The target was the iron-sulfur cluster-binding protein from Dehalococcoides.

Target sequence: MQSNNQTPAPRHNPGDFIPVINTSKCEGDGECTVACPNGVFEIYKLSAEEKSQLPFFARLKVSAHGSKQARLVHPERCEGCGTCVSACHEKAIKLKRTQNSG

Starting antibody Fv, numbered sequentially along each chain: VH: QVQLQQSGPRLVRPSQTLSLTCAISGDSLKARFVQWSWIRQSPSRGLEWLGRTLVLYGNYDDYAVSVKSRITVNPDTSRNQFTLQLNSVTPEDTALYYCARLYKKKGGTGFFFDYWGQGTLVTVSS VL: QSALTQPASVSGSPGQSITISCTGTSSDVGYRDYVSWYQQHPDKAPKVLLYEVSKRPSGVSSRFSGSKSGNTASLTISGLQAEDQADYHCSSQDDNYQFVFGGGTKLTVL

Backbone model:
Amino acid sequence: MQSNNQTPAPRHNPGDFIPVINTSKCEGDGECTVACPNGVFEIYKLSAEEKSQLPFFARLKVSAHGSKQARLVHPERCEGCGTCVSACHEKAIKLKRTQNSG
Amino acid sequence: QVQLQQSGPRLVRPSQTLSLTCAISGDSLKARFVQWSWIRQSPSRGLEWLGRTLVLYGNYDDYAVSVKSRITVNPDTSRNQFTLQLNSVTPEDTALYYCARLYKKKGGTGFFFDYWGQGTLVTVSS
Amino acid sequence: QSALTQPASVSGSPGQSITISCTGTSSDVGYRDYVSWYQQHPDKAPKVLLYEVSKRPSGVSSRFSGSKSGNTASLTISGLQAEDQADYHCSSQDDNYQFVFGGGTKLTVL
């Protein structure tokens, strides 16, 4: 009986996890900034220099969406809840543990 | 057209719980890029944000520091409405209460309150 | 949590331009571009005029414009009209996910 949809998302100590954004998948829609309770993300516009450092297909995709990307502005506040992962339709966000030992 | 319709009692006695309801038409509590909020207004403090709920992901609310020990915001998706409960009220809680939609445009950076309820004046008095 | 500072009142004549200031700190107005402005007529709910400092939602007149420098945001209303007589509130999200409002400015059109 593990299919209960009422189970809250897990919360961890701030700093135990960090989101990692795949810039090749990110379209800059900003749903992660709506879903995150702790203000970890913001949407910003890439400069021409930043775009030139992307792989070719990522550069095309980013330009098609106005050169916008998500970035971390307060990664230290991440509680590891995973809401940003589920909110991102492009599946551009994963959580990574900041320590290897547990 | 999005409309927020408020209801609830206008007189509450000290130490009791203030309870208000905000019914939404023209939008869903589960809409993307929105959160649902309560705000109050008084002559001495002006507009004051009280709290918000994010319904789409089902696991998050956030309250103003000044009231977080006494406040609950509850969504009811089946009725497409959300409520404010403020416990242990005092006369300092006398205010005009608004519900509002917090919206962030796709690709945008800042939230803003784009739709507001009509307001409910709540008096806390013996 | 501190309120943002606005002048209590401003006045102008029809056709003129006026500016309302909104001063906060580096933790709110100066933190990011999260400033928004609201117009409130007597006995009415506030209505958004500007978001993200200077952006206008659909249906808001281009007579309303906004700017920010450091910790101070400004709302400018050009070509004043009688119906602009109202209260004006600024708001910002701070670096702790809270929203703060200014104390409000009463605009009188003479």
């Amino acid at each position: 009986m593990q299919s209960n949809n009422q189970t809250p998302a897990p919360r961890h100590n701030p700093g135990d996890f960090i989101p990692v954004i795949n810039t090749s998948k990110c379209e800059g829609d900003g749903e992660c900034t709506v879903a995150c309770p702790n203000g970890v993300f913001e949407i910003y516009k890439l400069s021409a220099e930043e775009k030139s450092q992307l792989p070719f297909f990522a550069r095309l995709k980013v330009s098609a969406h106005g050169s916008k990307q998500a970035r971390l502005v307060h990664p230290e506040r991440c509680e590891g809840c995973g809401t940003c992962v589920s909110a991102c339709h492009e599946k551009a966000i994963k959580l990574k543990r900041t320590q290897n030992s547990g | 057209q999005v409309q927020l319709q408020q209801s609830g009692p206008r007189l509450v006695r000290p130490s009791q719980t203030l309870s208000l309801t905000c019914a939404i038409s023209g939008d869903s509590l589960k809409a993307r890029f929105v959160q649902w909020s309560w705000i109050r207004q008084s002559p001495s403090r002006g507009l004051e944000w009280l709290g918000r709920t994010l319904v789409l992901y089902g696991n998050y609310d956030d309250y103003a520091v000044s009231v977080k020990s006494r406040i609950t915001v509850n969504p009811d998706t089946s009725r497409n409405q959300f409520t404010l409960q403020l416990n242990s009220v005092t006369p300092e809680d006398t205010a005009l209460y608004y519900c509002a939609r917090l919206y962030k445009k796709k690709g945008g950076t800042g939230f803003f309150f784009d739709y507001w309820g009509q307001g409910t004046l709540v008096t806390v008095s013996s | 949590q501190s309120a943002l500072t606005q002048p209590a009142s401003v006045s102008g004549s029809p056709g003129q331009s006026i500016t309302i200031s909104c001063t906060g700190t580096s933790s709110d107005v100066g933190y990011r571009d999260y400033v928004s402005w609201y117009q409130q007529h007597p006995d009415k709910a506030p209505k958004v005029l500007l978001y993200e400092v200077s952006k206008r939602p659909s249906g808001v007149s281009s007579r309303f414009s906004g700017s920010k420098s450091g910790n101070t945001a400004s709302l400018t209303i050009s070509g004043l009209q009688a119906e602009d007589q109202a209260d004006y509130h600024c708001s910002s999200q701070d670096d702790n996910y809270q929203f703060v409002f200014g104390g409000g400015t009463k605009l009188t059109v003479l």

All structures and binding outcomes described here were computed, and none came from an assay.

## Mutant 1: heavy-chain Asn59

With glutamine in place of heavy-chain Asn59, engagement with the target was predicted to match that of the starting design, the initial reference. This CDR-H2 asparagine only grazed target Arg11, and the longer amide only grazed target Asn4 and Gln6. One marginal contact had been traded for others, and the reference stayed.

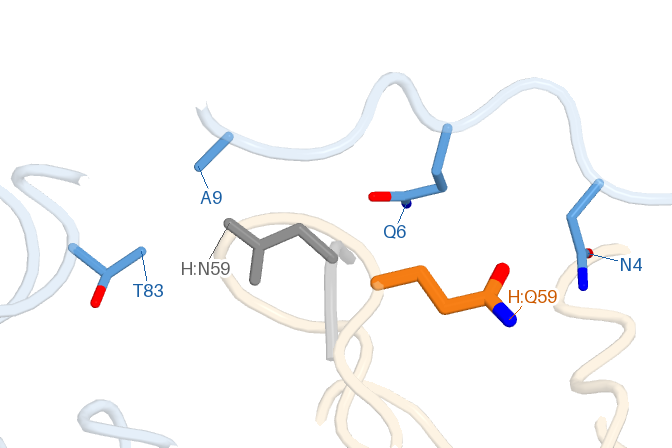
Glutamine (orange) in place of heavy-chain Asn59 (gray), with target Asn4, Gln6, Ala9 and Thr83 in blue. In every panel, a dashed line is a polar contact in that particular model; the text follows the consensus of the predictions, so the two can differ.

## Mutant 2: heavy-chain Lys104, light-chain Arg32

Tyrosine in place of both heavy-chain Lys104 and light-chain Arg32 yielded a far looser predicted binder. In the reference, the CDR-H3 lysine hydrogen-bonded to target Thr33 and lay against Thr33 and Val34, while the CDR-L1 arginine formed a salt bridge with target Glu42. The mutant could not be placed reliably. Lost positive charge beside an acidic surface was a plausible cause, but neither mutation could be blamed alone.

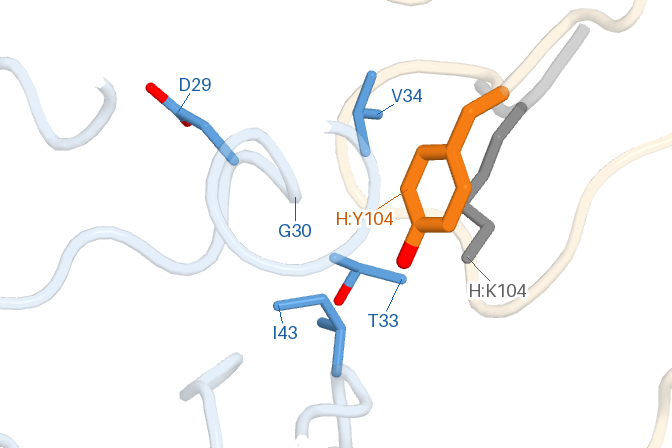
Tyrosine in place of heavy-chain Lys104, with target Asp29, Thr33, Val34 and Ile43.

## Mutant 3: heavy-chain Lys106

Histidine in place of heavy-chain Lys106, in CDR-H3, weakened computed binding. Both side chains rested against target Asp29, but heavy-chain Leu54 lost its contact with target Val34. Histidine, being shorter and mostly uncharged, probably complemented the aspartate less well.

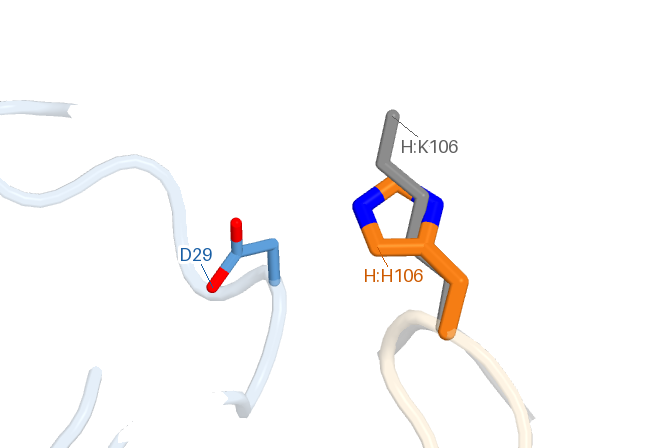
Histidine in place of heavy-chain Lys106, with target Asp29.

## Mutant 4: heavy-chain Phe33

Predicted affinity with proline in place of heavy-chain Phe33 was greatly reduced. The CDR-H1 phenyl ring had covered target Asp29 and Glu31, and the mutant gave no dependable model of the complex. Proline removed that broad surface and may also have distorted the loop by restricting its backbone.

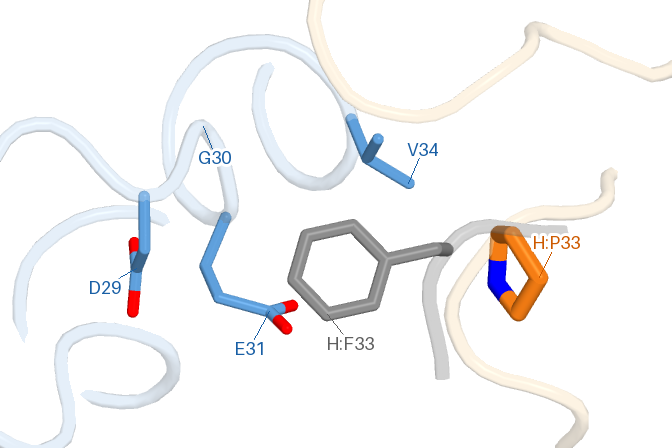
Proline in place of heavy-chain Phe33, with target Asp29, Gly30, Glu31 and Val34.

## Mutant 5: heavy-chain Asn59, light-chain Asn96

In the computation, aspartate in place of both heavy-chain Asn59 and light-chain Asn96 appeared to compromise binding severely. The asparagines, in CDR-H2 and CDR-L3, had brushed target Arg11 and Arg77 respectively. Acids near arginines might have seemed favorable, yet no trustworthy binding arrangement emerged. These faint contacts did not explain the loss.

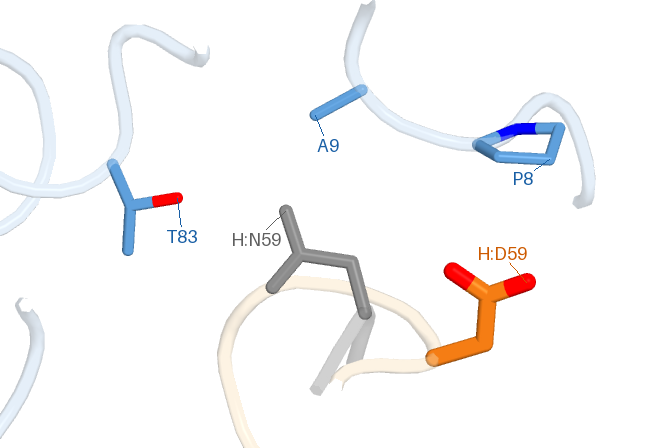
Aspartate in place of heavy-chain Asn59, overlaid on the reference pose, with target Pro8, Ala9 and Thr83.

## Mutant 6: light-chain Tyr31

When the antibody took on histidine in place of light-chain Tyr31, its predicted engagement was preserved. The CDR-L1 tyrosine had hydrogen-bonded to target His74, whereas histidine found no lasting partner. Heavy-chain Thr109 also came away from target Ile43. These contacts apparently contributed little, and the reference was retained.

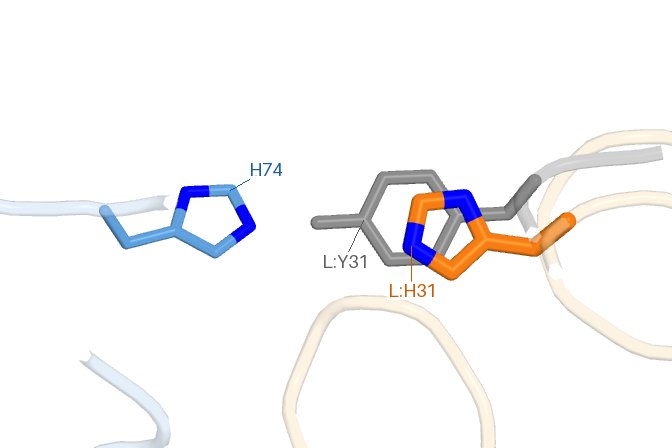
Histidine in place of light-chain Tyr31, with target His74.

## Mutant 7: heavy-chain Asn59

Serine in place of heavy-chain Asn59 yielded a binder modelled as equivalent to the reference. The small side chain skimmed target Gln6, Pro8 and Ala9 instead of Arg11, and heavy-chain Tyr57 exchanged its contact with target Ala35 for one with Ser86. The mutation was not kept.

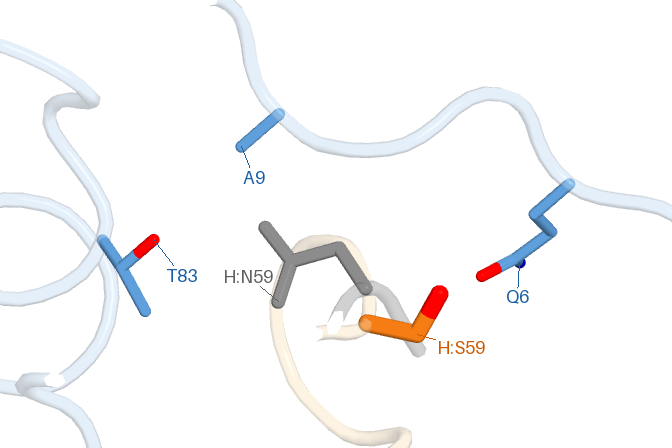
Serine in place of heavy-chain Asn59, with target Gln6, Ala9 and Thr83.

## Mutant 8: heavy-chain Tyr60, light-chain Asp95

Tryptophan in place of heavy-chain Tyr60, together with tyrosine in place of light-chain Asp95, strengthened predicted binding, and this mutant became the reference. In CDR-H2, Tyr60 had rested only on target Pro37. The larger indole spanned target Ala35, Cys36 and Pro37 and hydrogen-bonded to the Ala35 backbone.

In CDR-L3, Tyr95 kept the hydrogen bond that the aspartate's backbone had made to target Arg77. It added a side-chain hydrogen bond to that arginine and packed against target His74 and Arg77. Both rings offered more surface along with a polar group, so either or both could have produced the gain.

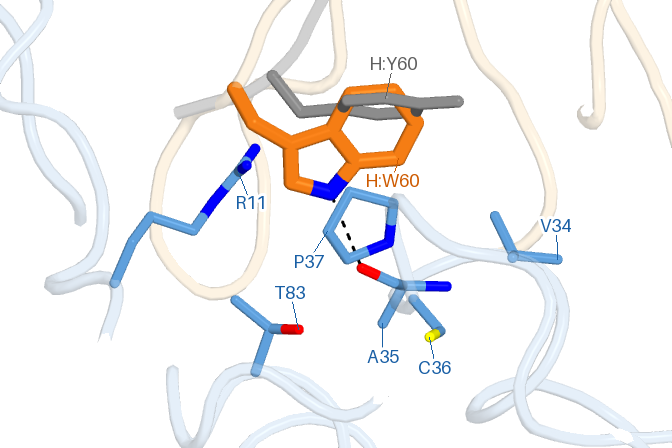
Tryptophan in place of heavy-chain Tyr60, with target Val34, Ala35, Cys36 and Pro37.

## Mutant 9: heavy-chain Val34 and Lys104

Computed affinity with phenylalanine in place of heavy-chain Val34 and arginine in place of heavy-chain Lys104 fell far below that of the new reference. The CDR-H1 valine had scarcely reached the target's own Val34, on which the lysine packed while hydrogen-bonding to target Thr33. The mutant's position on the target was uncertain. Since charge was conserved and both side chains grew, crowding at either site was a reasonable inference.

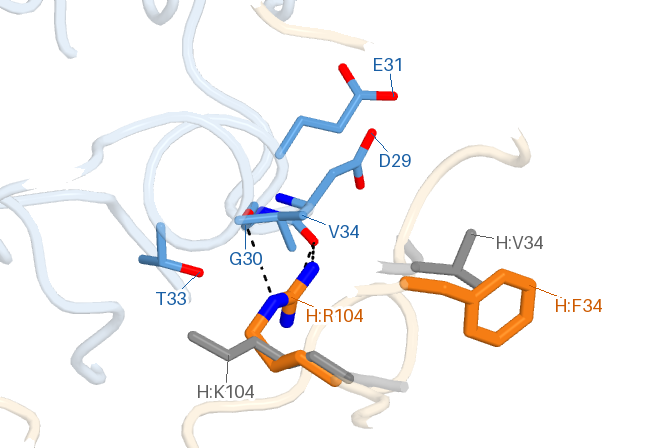
Arginine in place of heavy-chain Lys104 and phenylalanine in place of heavy-chain Val34, with target Asp29, Glu31, Thr33 and Val34.

## Mutant 10: light-chain Tyr97

Arginine in place of light-chain Tyr97 appeared to boost modelled binding and was carried into the reference. The CDR-L3 tyrosine had hydrogen-bonded to the backbone of target Thr33 and lain against Gly39. Arginine instead bonded to the backbone of target Pro37 and lay along Asn38.

A long, flexible hydrogen-bond donor probably suited the carbonyl in this target loop. The gain came even though heavy-chain Leu54 parted from target Val34 and light-chain Tyr95 lost its side-chain hydrogen bond to target Arg77.

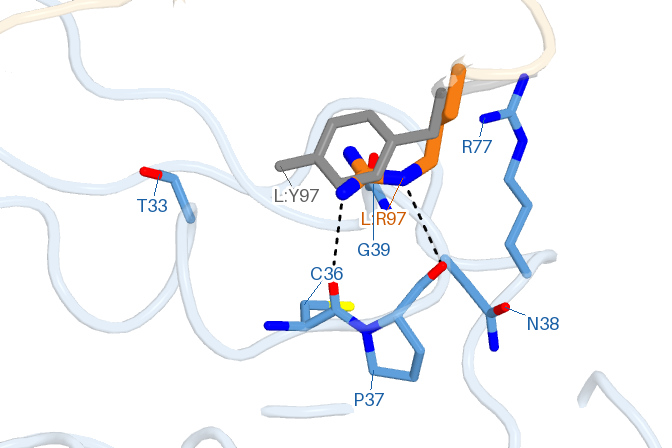
Arginine in place of light-chain Tyr97, with target Thr33, Pro37, Asn38, Gly39 and Arg77.

## Mutant 11: heavy-chain Leu54

With tyrosine in place of heavy-chain Leu54, engagement was predicted to be enhanced, and the mutation joined the reference. The CDR-H2 leucine had by then packed only against target Ala35, while tyrosine reached both Val34 and Ala35. Fuller coverage of this nonpolar helical patch apparently outweighed the loss of a hydrogen bond between heavy-chain Tyr57 and target Glu31.

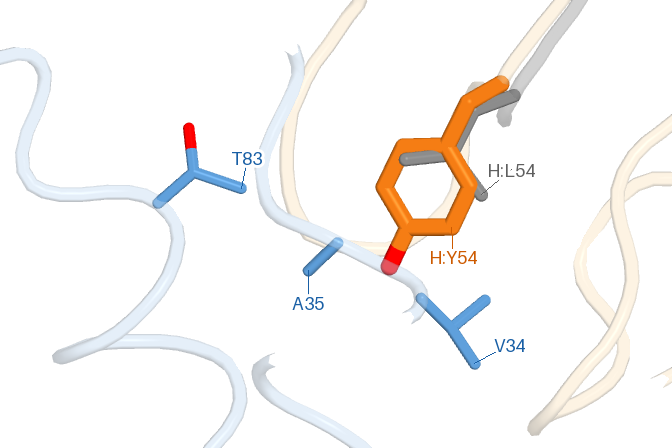
Tyrosine in place of heavy-chain Leu54, with target Val34, Ala35 and Thr83.

## Mutant 12: heavy-chain Leu56

Phenylalanine in place of heavy-chain Leu56 gave a looser predicted binder. Neither residue made much contact, leucine grazing target Glu31 and phenylalanine target Ala87. However, heavy-chain Tyr57 lost its packing against target Glu31 and its hydrogen bond to target His89, and heavy-chain Asn59 left target Gln6. The bulkier ring seemed to disturb its CDR-H2 neighbors.

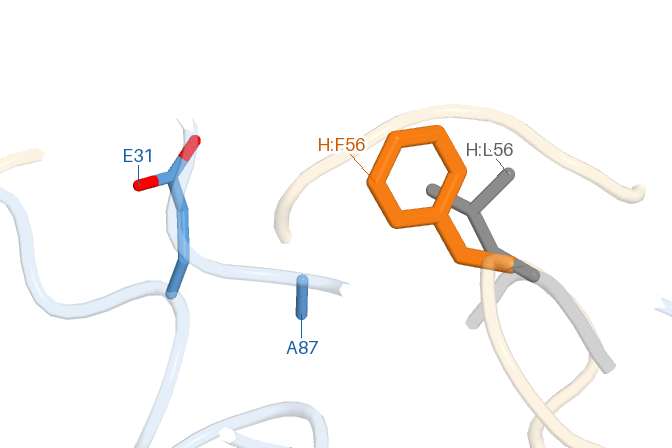
Phenylalanine in place of heavy-chain Leu56, with target Glu31 and Ala87.

## Mutant 13: light-chain Tyr31

Leucine in place of light-chain Tyr31 left computed binding about as it was and was not adopted. The hydrogen bond to target His74 disappeared, and leucine made no persistent contact. As with histidine at this position, the bond looked dispensable.

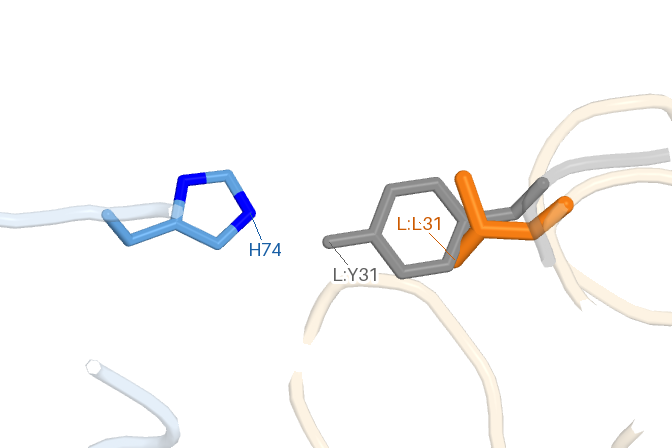
Leucine in place of light-chain Tyr31, with target His74.

## Mutant 14: heavy-chain Lys105

Expected affinity with histidine in place of heavy-chain Lys105 was essentially unchanged, so the reference stood. Either side chain hardly reached target Asp29. The same substitution had been costly at the next CDR-H3 residue, Lys106, probably because that lysine lay directly against the aspartate.

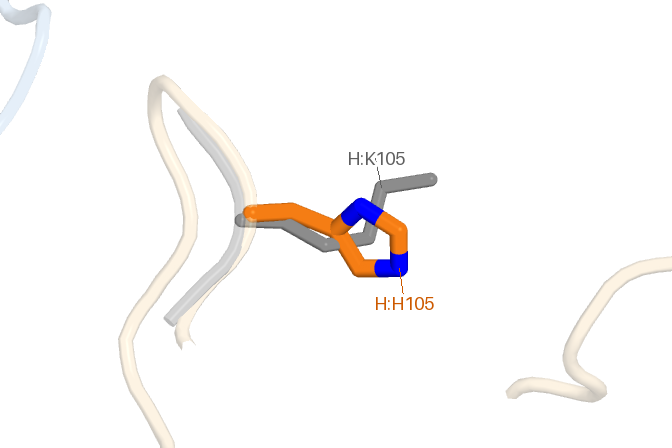
Histidine in place of heavy-chain Lys105, with no target residue near enough to be drawn.

## Mutant 15: heavy-chain Gln35

In the model, isoleucine in place of heavy-chain Gln35 appeared to compromise binding. The CDR-H1 glutamine had hydrogen-bonded to the backbone of target Val34, whereas isoleucine could only lean on that residue. Heavy-chain Tyr54 also moved from target Val34 and Ala35 to Pro37. New contacts, from heavy-chain Arg32 to target His89 and heavy-chain Tyr57 to target Glu31, seemingly failed to make up for the missing polar anchor and displaced ring.

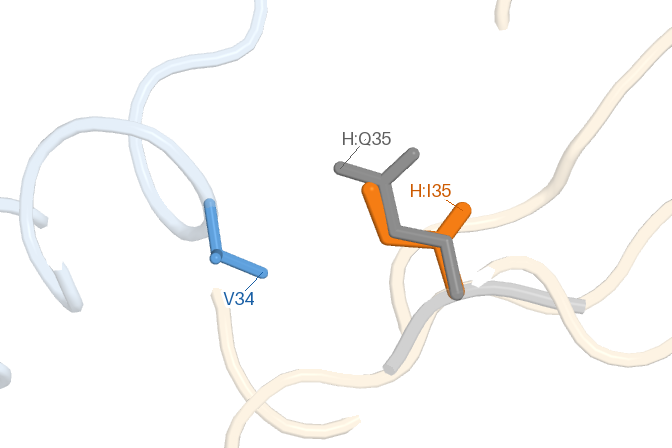
Isoleucine in place of heavy-chain Gln35, with target Val34.

## Mutant 16: heavy-chain Asn59

When the antibody took on tyrosine in place of heavy-chain Asn59, predicted engagement was preserved, and the reference did not change. Asparagine had rested on target Gln6. Tyrosine extended over target Gln6, Thr7 and Pro8, and its backbone hydrogen-bonded to that of target Ala9. The extra contact brought no evident benefit, perhaps because this N-terminal stretch was flexible.

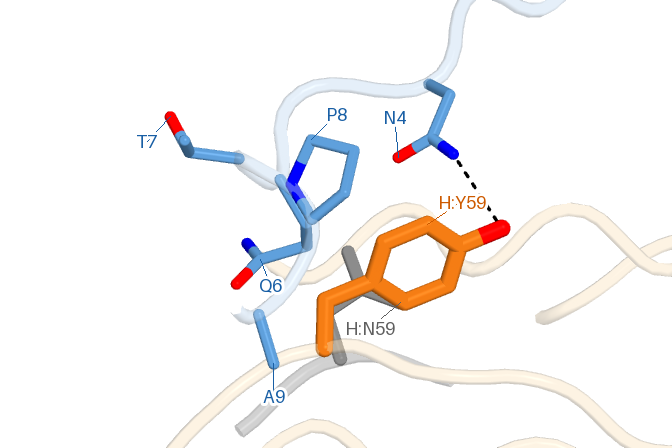
Tyrosine in place of heavy-chain Asn59, with target Gln6, Thr7, Pro8 and Ala9.

## Mutant 17: heavy-chain Gly58 and Trp60

Aspartate in place of heavy-chain Gly58, with valine in place of heavy-chain Trp60, yielded a far looser computed binder. Valine still touched target Pro37 but lacked the indole's packing against Ala35 and Cys36 and its hydrogen bond to the Ala35 backbone. Aspartate, like glycine, only skimmed the target. The antibody shifted, and heavy-chain Tyr57 lost its hold on target Glu31 and His89. Removing the indole was a likely cause, although replacing glycine could also have strained CDR-H2.

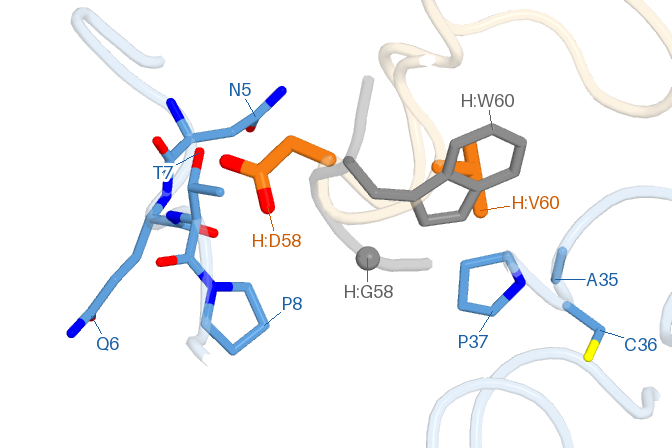
Valine in place of heavy-chain Trp60 and aspartate in place of heavy-chain Gly58, with target Gln6, Pro8, Ala35, Cys36 and Pro37.

## Mutant 18: heavy-chain Tyr54 and Gly58

Arginine in place of heavy-chain Tyr54, with serine in place of heavy-chain Gly58, weakened predicted binding. Arginine replaced the ring's packing on target Val34 and Ala35 with hydrogen bonds to their backbone, and serine merely brushed target Thr83. Heavy-chain Tyr57 gave up target Ser86 and His89 while gaining contacts with Glu31 and Ala35. Poorer nonpolar coverage or an altered loop could each have been responsible.

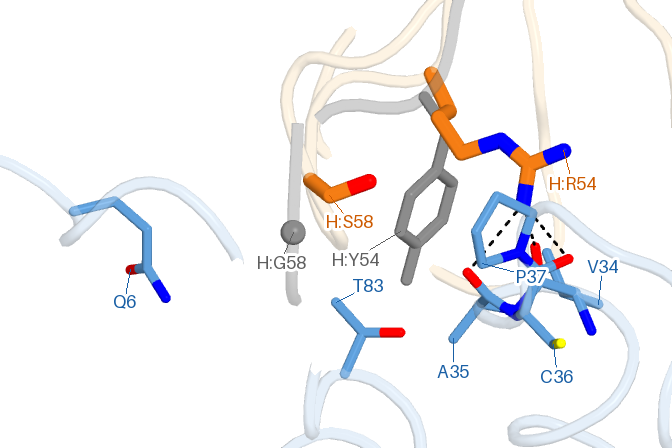
Arginine in place of heavy-chain Tyr54 and serine in place of heavy-chain Gly58, with target Gln6, Val34, Ala35 and Thr83.

## What the predictions favored

The best design was mutant 11, predicted to bind far better than the start. It carried heavy-chain Tyr54 and Trp60 and light-chain Tyr95 and Arg97.

Its sequence: VH: QVQLQQSGPRLVRPSQTLSLTCAISGDSLKARFVQWSWIRQSPSRGLEWLGRTYVLYGNWDDYAVSVKSRITVNPDTSRNQFTLQLNSVTPEDTALYYCARLYKKKGGTGFFFDYWGQGTLVTVSS VL: QSALTQPASVSGSPGQSITISCTGTSSDVGYRDYVSWYQQHPDKAPKVLLYEVSKRPSGVSSRFSGSKSGNTASLTISGLQAEDQADYHCSSQDYNRQFVFGGGTKLTVL

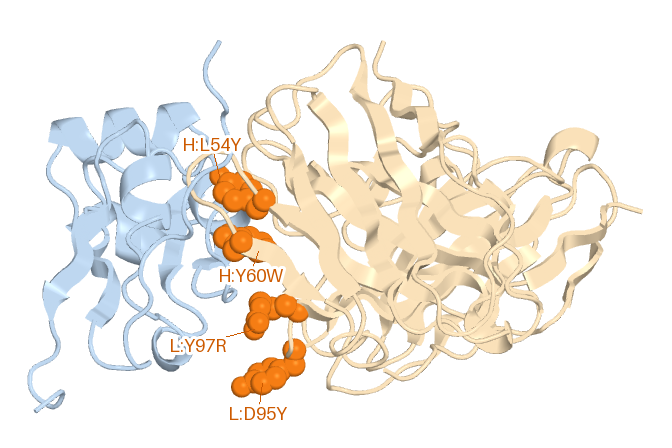
The whole final complex, with the target in pale blue, the antibody in pale orange and side chains that differ from the start as orange spheres.

The predictions favored aromatic coverage of target Val34 to Pro37, supplied by heavy-chain Tyr54, Trp60 and the untested Phe111. They also favored hydrogen-bond donors to that segment's backbone, namely heavy-chain Gln35 and Trp60 and light-chain Arg97. Light-chain Tyr95 added a ring against target His74 and Arg77, though its benefit was never separated from that of Trp60.

Around the target's acidic residues, the preferred design kept heavy-chain Phe33 over Asp29 and Glu31, heavy-chain Lys106 beside Asp29, and heavy-chain Lys104 at nearby Thr33. Heavy-chain Arg32 and light-chain Arg32 formed salt bridges with target Glu31 and Glu42 respectively. Light-chain 31 and heavy-chain 59 and 105 tolerated every single mutation tried.

The predictions argued against proline at heavy-chain 33, isoleucine at 35, phenylalanine at 56 and histidine at 106. With less certainty, because the mutations came in pairs, they also discouraged bulkier residues at heavy-chain 34 and 104, acids at heavy-chain 59 and light-chain 96, and replacement of heavy-chain Gly58 or light-chain Arg32.